# Minibinder variants against the mRNA interferase YafQ

The site on the bacterial mRNA interferase YafQ mixes charged and nonpolar side chains across helices, a short strand and nearby loops. A binder has to fit this uneven surface while compensating for the water it strips from polar groups. The candidate here is a helical minibinder of 86 residues.

Target sequence: MTSRSKLTPEVSKQFKKDLKRSRKQGRDITSLRTLMEKLTSQENLDSKYRDHALGGNWKGYRDCHVKPDWLLIYCISSLTIRFERLGSHSELFG

Starting binder sequence: SEKAQELYNQIKALVGWLYFLYLFTLREIEHAGGDGKAIEKALEQAARPVKTFLEAVARLLAQYSPEDAEEAMKKAIEYFKMLFFN

Predicted structure:
Amino acid sequence: MTSRSKLTPEVSKQFKKDLKRSRKQGRDITSLRTLMEKLTSQENLDSKYRDHALGGNWKGYRDCHVKPDWLLIYCISSLTIRFERLGSHSELFG
Amino acid sequence: SEKAQELYNQIKALVGWLYFLYLFTLREIEHAGGDGKAIEKALEQAARPVKTFLEAVARLLAQYSPEDAEEAMKKAIEYFKMLFFN
Repeated sequence: MTSRSKLTPEVSKQFKKDLKRSRKQGRDITSLRTLMEKLTSQENLDSKYRDHALGGNWKGYRDCHVKPDWLLIYCISSLTIRFERLGSHSELFG
Repeated sequence: SEKAQELYNQIKALVGWLYFLYLFTLREIEHAGGDGKAIEKALEQAARPVKTFLEAVARLLAQYSPEDAEEAMKKAIEYFKMLFFN
């Protein structure tokens, strides 16, 4: 339990659909939950997650790799973290 | 009050996370397709975070006056209802 500010997590409607699709694809939901917990608690991330800012049409959003080709797109504001999309590179950008 | 708002914001974050746990558990149960072993595992994995959530809320409430705790909890209950009943 961190004493630091914990963000209020939110999800988009599309994220809910993305999550359902990911589970049907056999993705490791436990790994996703762990990463979302770390982000919500504002923990420093291991470099393996390749967390980085997006540009262009996704300006203001970040991309984090749950697995090499399983991406979590999110945005942090004042007290909130919003999880926008989840999927493979081709599913999200292709 | 300012302290009640502070408390509410913290509880609100915990409620939001509980909602994520609910969504993840639903997906696991749906994926199980009636497999009792898989359903049991999904429920087992949900139980510990629920316990942690309840303990965290109790610890937060204990750090504030009864008046601030009551004000914060009224707001937190409304937020909980909005997430889970909509």

Every structure and every effect on binding described here comes from computation, with no experiment behind it. Each variant makes one change to the parent, meaning the best design so far, and is compared with that parent.

## The binding face of helix 1

The first variant changes E to Y at position 28, where the binder's glutamate lies against target R23 and forms a salt bridge with it. Checked in silico, the change looks like a large downgrade. The model cannot place the variant on the target with confidence, so its contacts are unknown. Losing the charge partner for R23 is a plausible cause, though the bulk of the ring may also matter. The parent keeps E28.

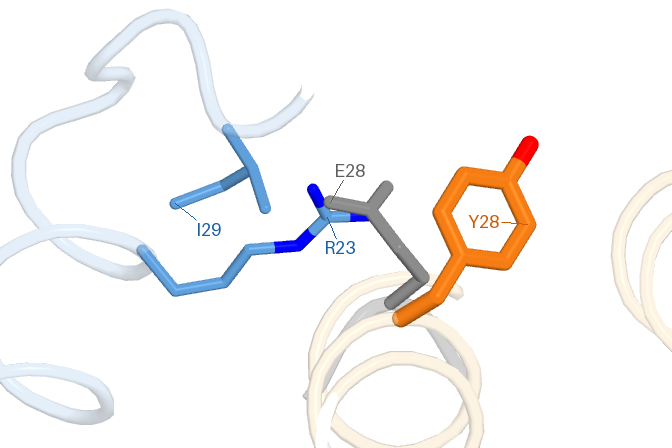
E to Y at binder position 28, with the old side chain in gray, the new one in orange and target residues R23 and I29 in blue. Dashes in these pictures mark polar contacts in a single prediction; a bond that most other predictions lack is treated as absent in the text.

Nearer the start of helix 1, K to Y at position 12 replaces a lysine that rests on target T8. With tyrosine in place, the binder is predicted to bind the target far worse. No reliable bound arrangement emerges. A flexible lysine can lay its carbon chain along a neighbor while keeping its charge in water, which a rigid ring may be unable to imitate. The change is dropped.

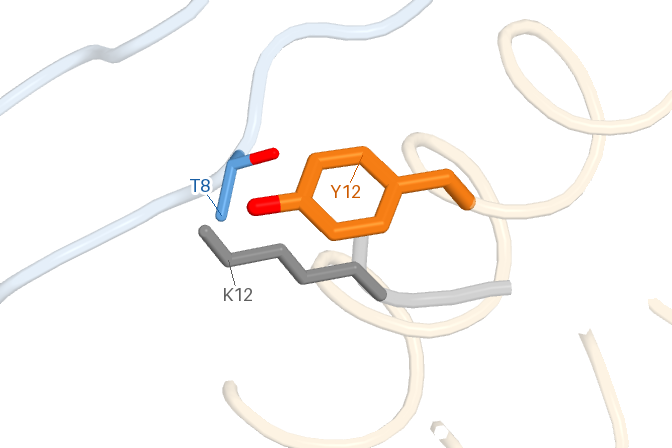
K to Y at binder position 12, shown with target T8.

F to D at position 24 alters a binder residue that sits among target L19, I29, L32, R33 and M36. All told, this variant is expected to bind much more weakly. Its position on the target is uncertain, but the parent's contacts suggest a reason. The phenylalanine fills a mostly hydrophobic patch, where aspartate would leave space empty and bury a charge, a cost that nearby R33 apparently cannot offset. F24 stays.

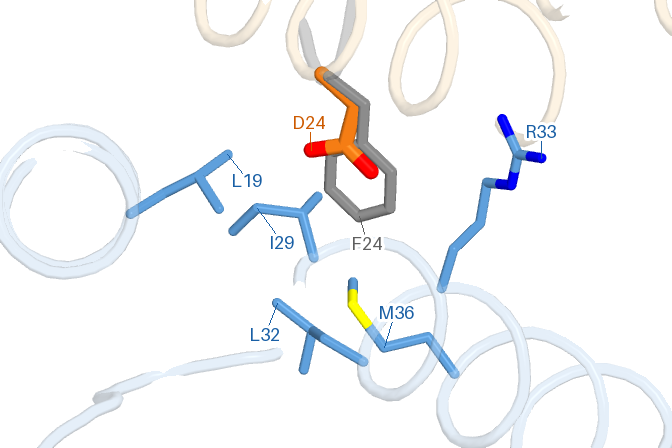
F to D at binder position 24, with the variant laid onto the parent's pose among target L19, I29, L32, R33 and M36.

K to H at position 12 returns to the binder lysine that touches target T8. Predicted binding after this change is far weaker, and again the complex cannot be modelled with confidence. Histidine and tyrosine both put a largely uncharged ring in place of a long cationic chain. The position may therefore need charge, flexibility or both, although the contact with T8 alone does not explain so large a loss. The starting design remains the parent.

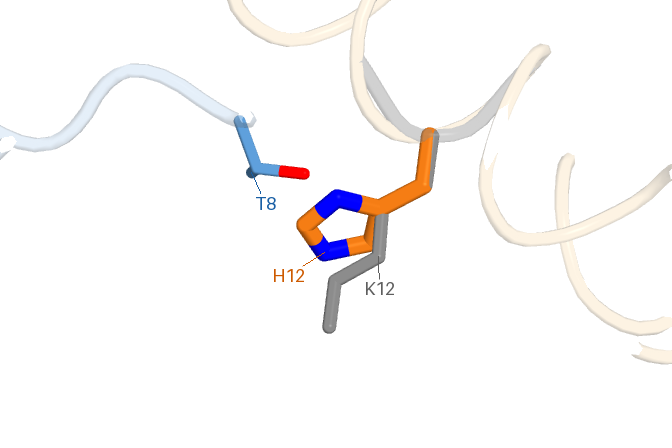
K to H at binder position 12, with the variant laid onto the parent's pose beside target T8.

## Helix 2 and the early to middle turns of helix 1

In helix 2, P to D at position 49 replaces a proline that has no steady contact with the target. Once aspartate is in place, the binder is predicted to bind much more tightly. D49 forms a salt bridge with target R33, and binder L21 now packs against the same arginine. The bridge need not be the cause, because the change also removes a proline, which lacks the backbone NH that a helix uses for hydrogen bonding. A better-formed helix 2 could account for the gain. This variant becomes the parent.

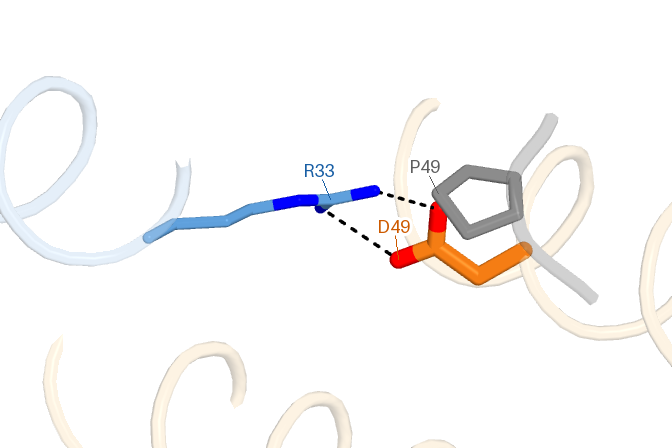
P to D at binder position 49, shown with target R33.

L to E at position 14 changes a helix 1 leucine that makes no lasting contact with YafQ. For this variant, the computed affinity improves. E14 forms a salt bridge with target K6, so the likely benefit is that an unused nonpolar side chain gives way to a complementary charge. Binder F20 also shifts its contacts, leaving target P9, E10 and V11 and meeting F15. E14 is carried forward along with D49.

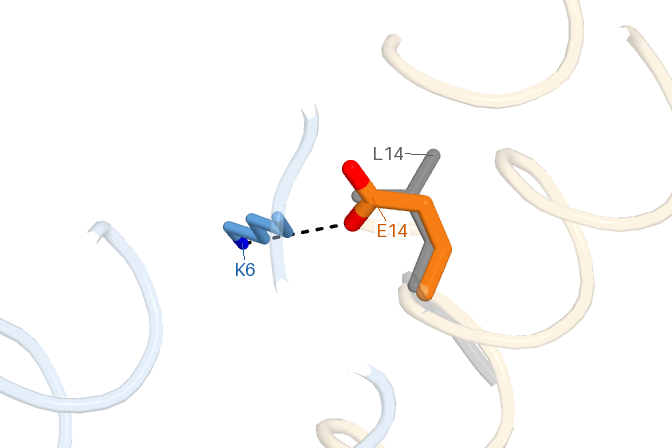
L to E at binder position 14, shown with target K6.

Next door, A to T at position 13 replaces an alanine that touches target K6. In silico, this looks like a downgrade. T13 keeps the K6 contact and adds packing and a hydrogen bond to target T8, but binder N9 loses its packing on target L79, as does binder Y19 on target K16. Threonine branches close to the backbone, which at this spot may disturb the seating of the helix by more than a hydrogen bond repays. The parent retains A13.

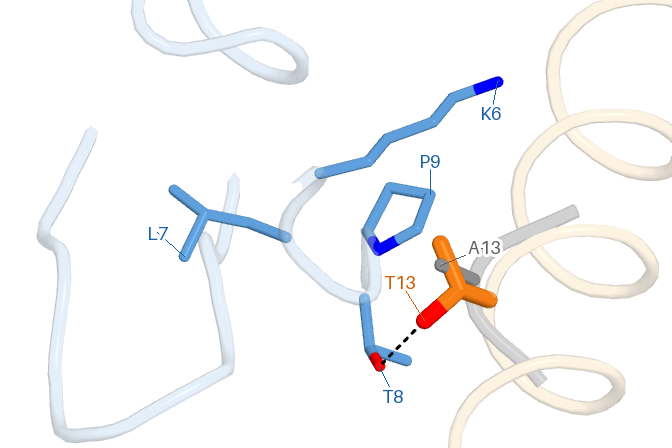
A to T at binder position 13, shown with target K6, L7, T8 and P9.

F to V at position 20 replaces a ring that, in the current parent, lies against target F15 and M36. With valine in place, the binder is expected to bind the target better. V20 packs against target P9, binder F24 gains packing on target M36 relative to the parent, and binder E28 loses contact with target I29. One reading is that the smaller side chain gives F24 room to settle into its hydrophobic patch. V20 joins E14 and D49 in the parent.

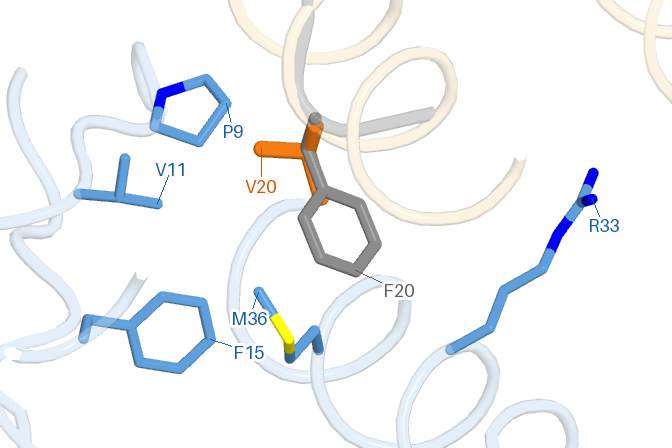
F to V at binder position 20, shown with target P9, V11, F15, R33 and M36.

## The flanks of helix 1

N to M at position 9 changes a binder residue that leans on target L79. All told, the modelled variant binds about as well as the parent. Methionine touches the same leucine and finds no new partner, which suggests that extra hydrophobicity buys little at this edge of the site. N9 is kept.

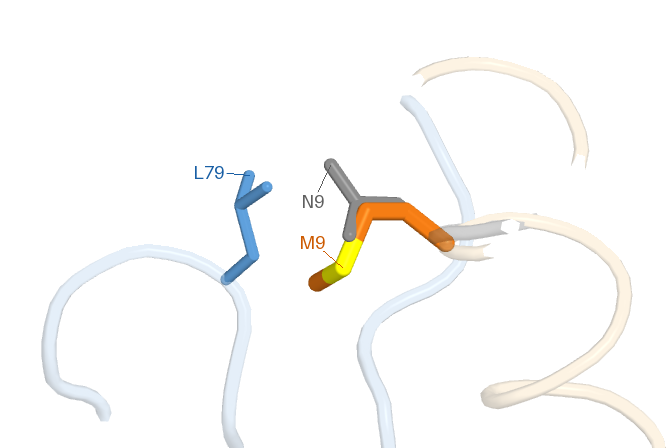
N to M at binder position 9, shown with target L79.

E to I at position 30 replaces a glutamate that forms a salt bridge with target K20. Predicted binding after the change is about the same. I30 has no steady contact with the target, so the bridge disappears at little apparent cost. An ion pair near solvent often contributes little, since water satisfies both charges nearly as well, and that may be the case here. The parent is unchanged.

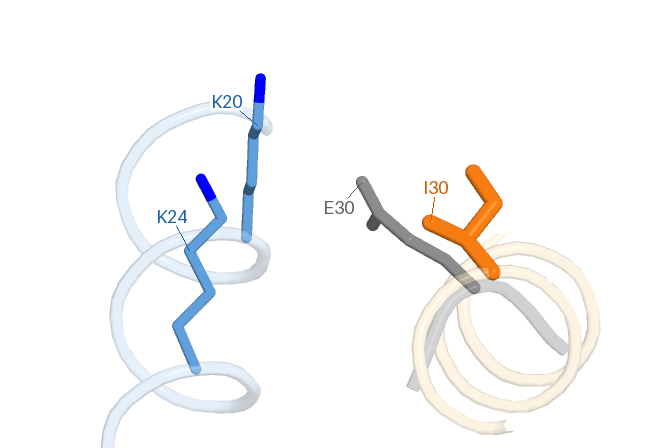
E to I at binder position 30, shown with target K20 and K24.

L to A at position 23 shortens a side chain that packs against target K16. Once alanine is substituted, the binder is predicted to hold the target more loosely. A23 only grazes target L19, and binder Y19 loses its packing on K16, while binder H31 gains a hydrogen bond to target R23. The leucine and tyrosine probably work together to cover the carbon chain of K16, which alanine is too short to reach. L23 stays.

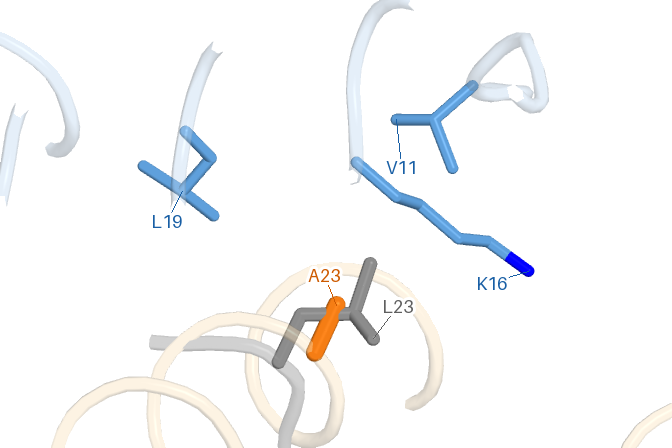
L to A at binder position 23, shown with target V11, K16 and L19.

A to H at position 13 revisits the binder alanine beside target K6. For this variant, the computed affinity holds roughly steady. H13 touches target K6 and L7 and hydrogen bonds to the L7 backbone, and binder Y79 reaches target T8. In exchange, K6 loses its salt bridge and packing with binder E14, as well as its contact with binder W17. The gains and losses appear to cancel, and the change is not kept.

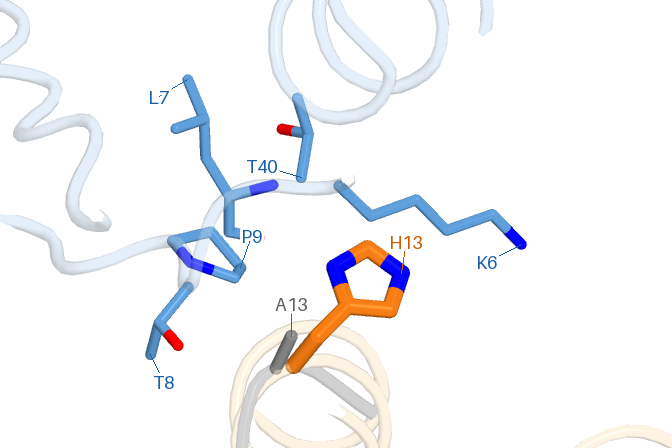
A to H at binder position 13, shown with target K6, L7, T8, P9 and T40.

## Helix 2 opposite target R33

Q to V at position 45 replaces a glutamine that only brushes target R33. Checked in silico, it looks like a wash. Valine makes equally faint contact with the arginine, so the position is probably too peripheral for this difference in polarity to matter. The parent keeps Q45.

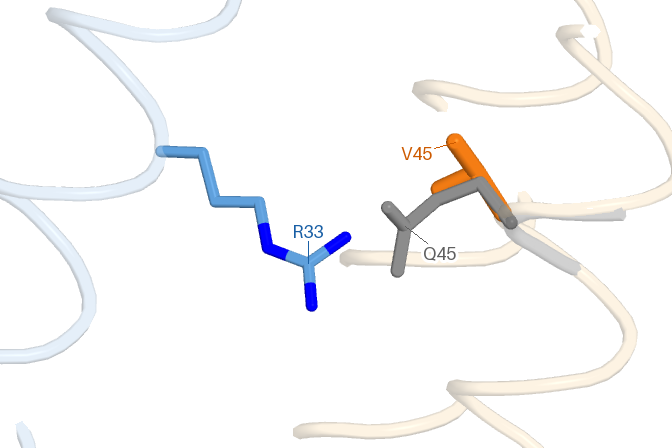
Q to V at binder position 45, shown with target R33.

D to N at position 49 swaps the aspartate paired with target R33 for a neutral side chain of similar shape. With asparagine in place, the binder is expected to bind much as before. N49 has no steady target contact, while binder W17 gains packing on target R33, binder L23 meets target V11, and binder H31 hydrogen bonds to target R23. These contacts may compensate, but the simpler inference is that the earlier gain at position 49 comes mostly from removing proline. D49 remains in the parent.

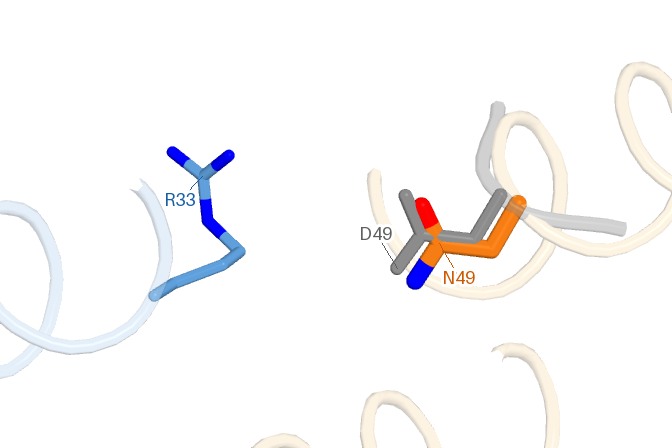
D to N at binder position 49, shown with target R33.

## Helix 1 over the target strand

G to L at position 16 adds a side chain where the binder's glycine lightly touches target P9. All told, the variant is predicted to bind far more weakly. L16 packs against P9, but binder N9, K12 and V20 lose their contacts with target L79, T8 and P9, respectively. A new hydrogen bond from binder H31 to target R23 and packing of binder Q45 on target R33 do not make up for this. Glycine probably lets the helix lie close to the strand, whereas leucine wedges them apart. G16 is retained.

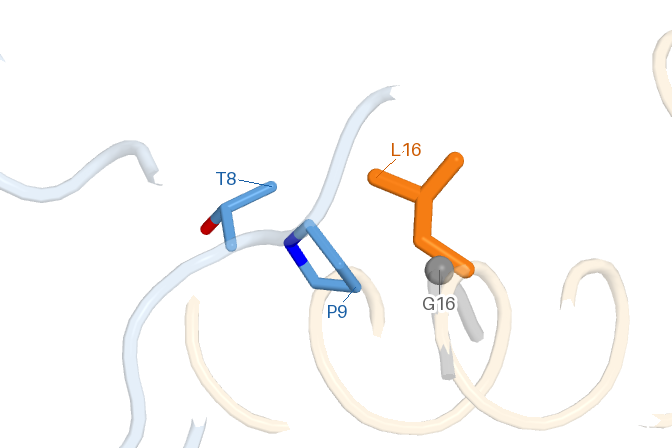
G to L at binder position 16, shown with target T8 and P9.

A to Y at position 13 again replaces the alanine that contacts target K6. Computed binding after this change is essentially the same. Y13 packs against target K6 and P9, and binder E28 regains target I29, but binder E14 loses its packing and salt bridge with K6 and binder N9 leaves target L79. As with histidine, the ring seems to trade old contacts for new ones. That both rings are tolerated points to shape rather than size as the trouble with threonine. A13 stays.

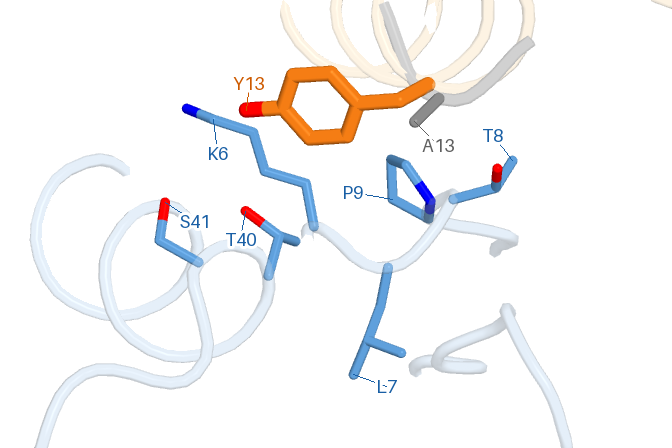
A to Y at binder position 13, shown with target K6, L7, T8, P9, T40 and S41.

## The rim around target R23

H to E at position 31 changes a binder histidine that rests against target R23. Once glutamate is introduced, the modelled binder holds the target about as before. E31 keeps the R23 contact and adds packing and a salt bridge with target K24. As at position 30, a charge pair on the rim seems to be worth little, perhaps because water competes for it. The parent keeps H31.

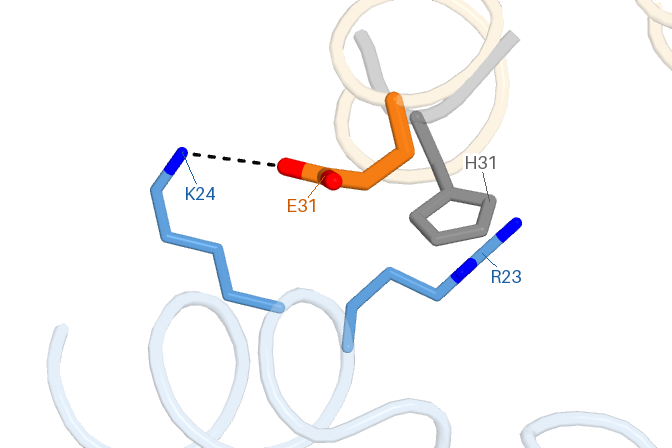
H to E at binder position 31, shown with target R23 and K24.

H to Y at position 31 puts a larger ring in place of the same histidine on target R23. For this variant, the predicted affinity shows no clear change. Y31 packs against target R23 and G26. Histidine, glutamate and tyrosine all maintain contact with the arginine, which may be all that this position contributes. The change is not carried forward.

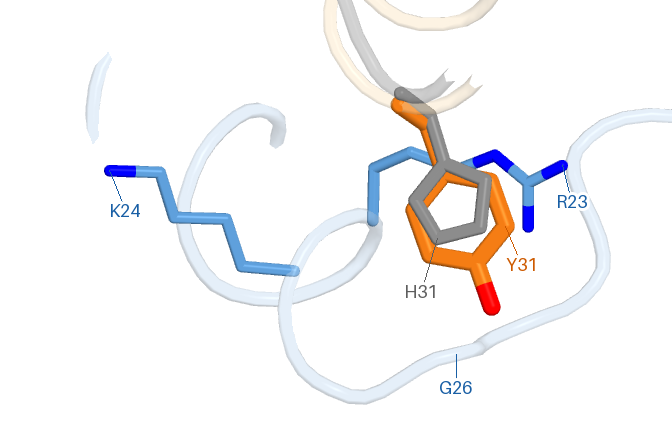
H to Y at binder position 31, shown with target R23, K24 and G26.

## The interface as a whole

The best design overall combines P to D at position 49, L to E at position 14 and F to V at position 20. It is predicted to bind far better than the starting design, and its interface is modelled with confidence.

Final binder sequence: SEKAQELYNQIKAEVGWLYVLYLFTLREIEHAGGDGKAIEKALEQAARDVKTFLEAVARLLAQYSPEDAEEAMKKAIEYFKMLFFN

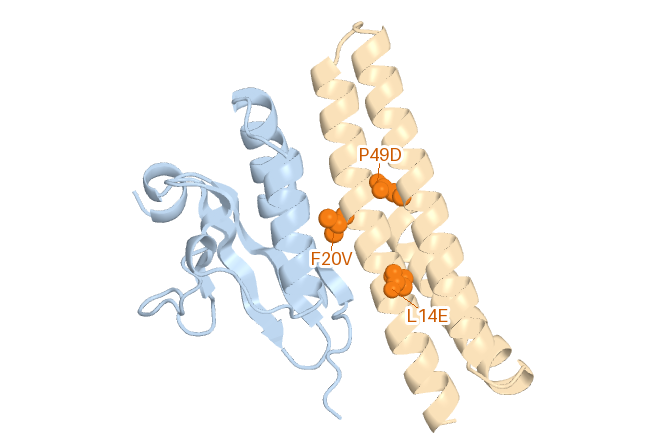
The whole final complex, with the target in pale blue, the binder in pale orange and the changed side chains E14, V20 and D49 as orange spheres.

The predictions favor a binder that meets YafQ mainly through helix 1, with a large hydrophobic side chain such as F24 in the patch formed by target L19, I29, L32, R33 and M36. Around it, they favor a compact valine over phenylalanine at position 20 and a leucine at position 23 that can reach target K16. Binder W17, Y19 and R27 also line the interface, although no variant tests them. Among the charged residues, the predictions favor glutamates at positions 14 and 28, facing target K6 and R23, and lysine at position 12 against target T8. Salt bridges from binder positions 30, 31 and 49 appear optional, and positions 9 and 45 are indifferent to the changes tried.

The features to avoid, by the same predictions, are proline at position 49, bulk in place of glycine at position 16, threonine at position 13, an acid at position 24, and a ring in place of K12 or E28. An added contact appears to help only when the rest of helix 1 stays well seated on the target.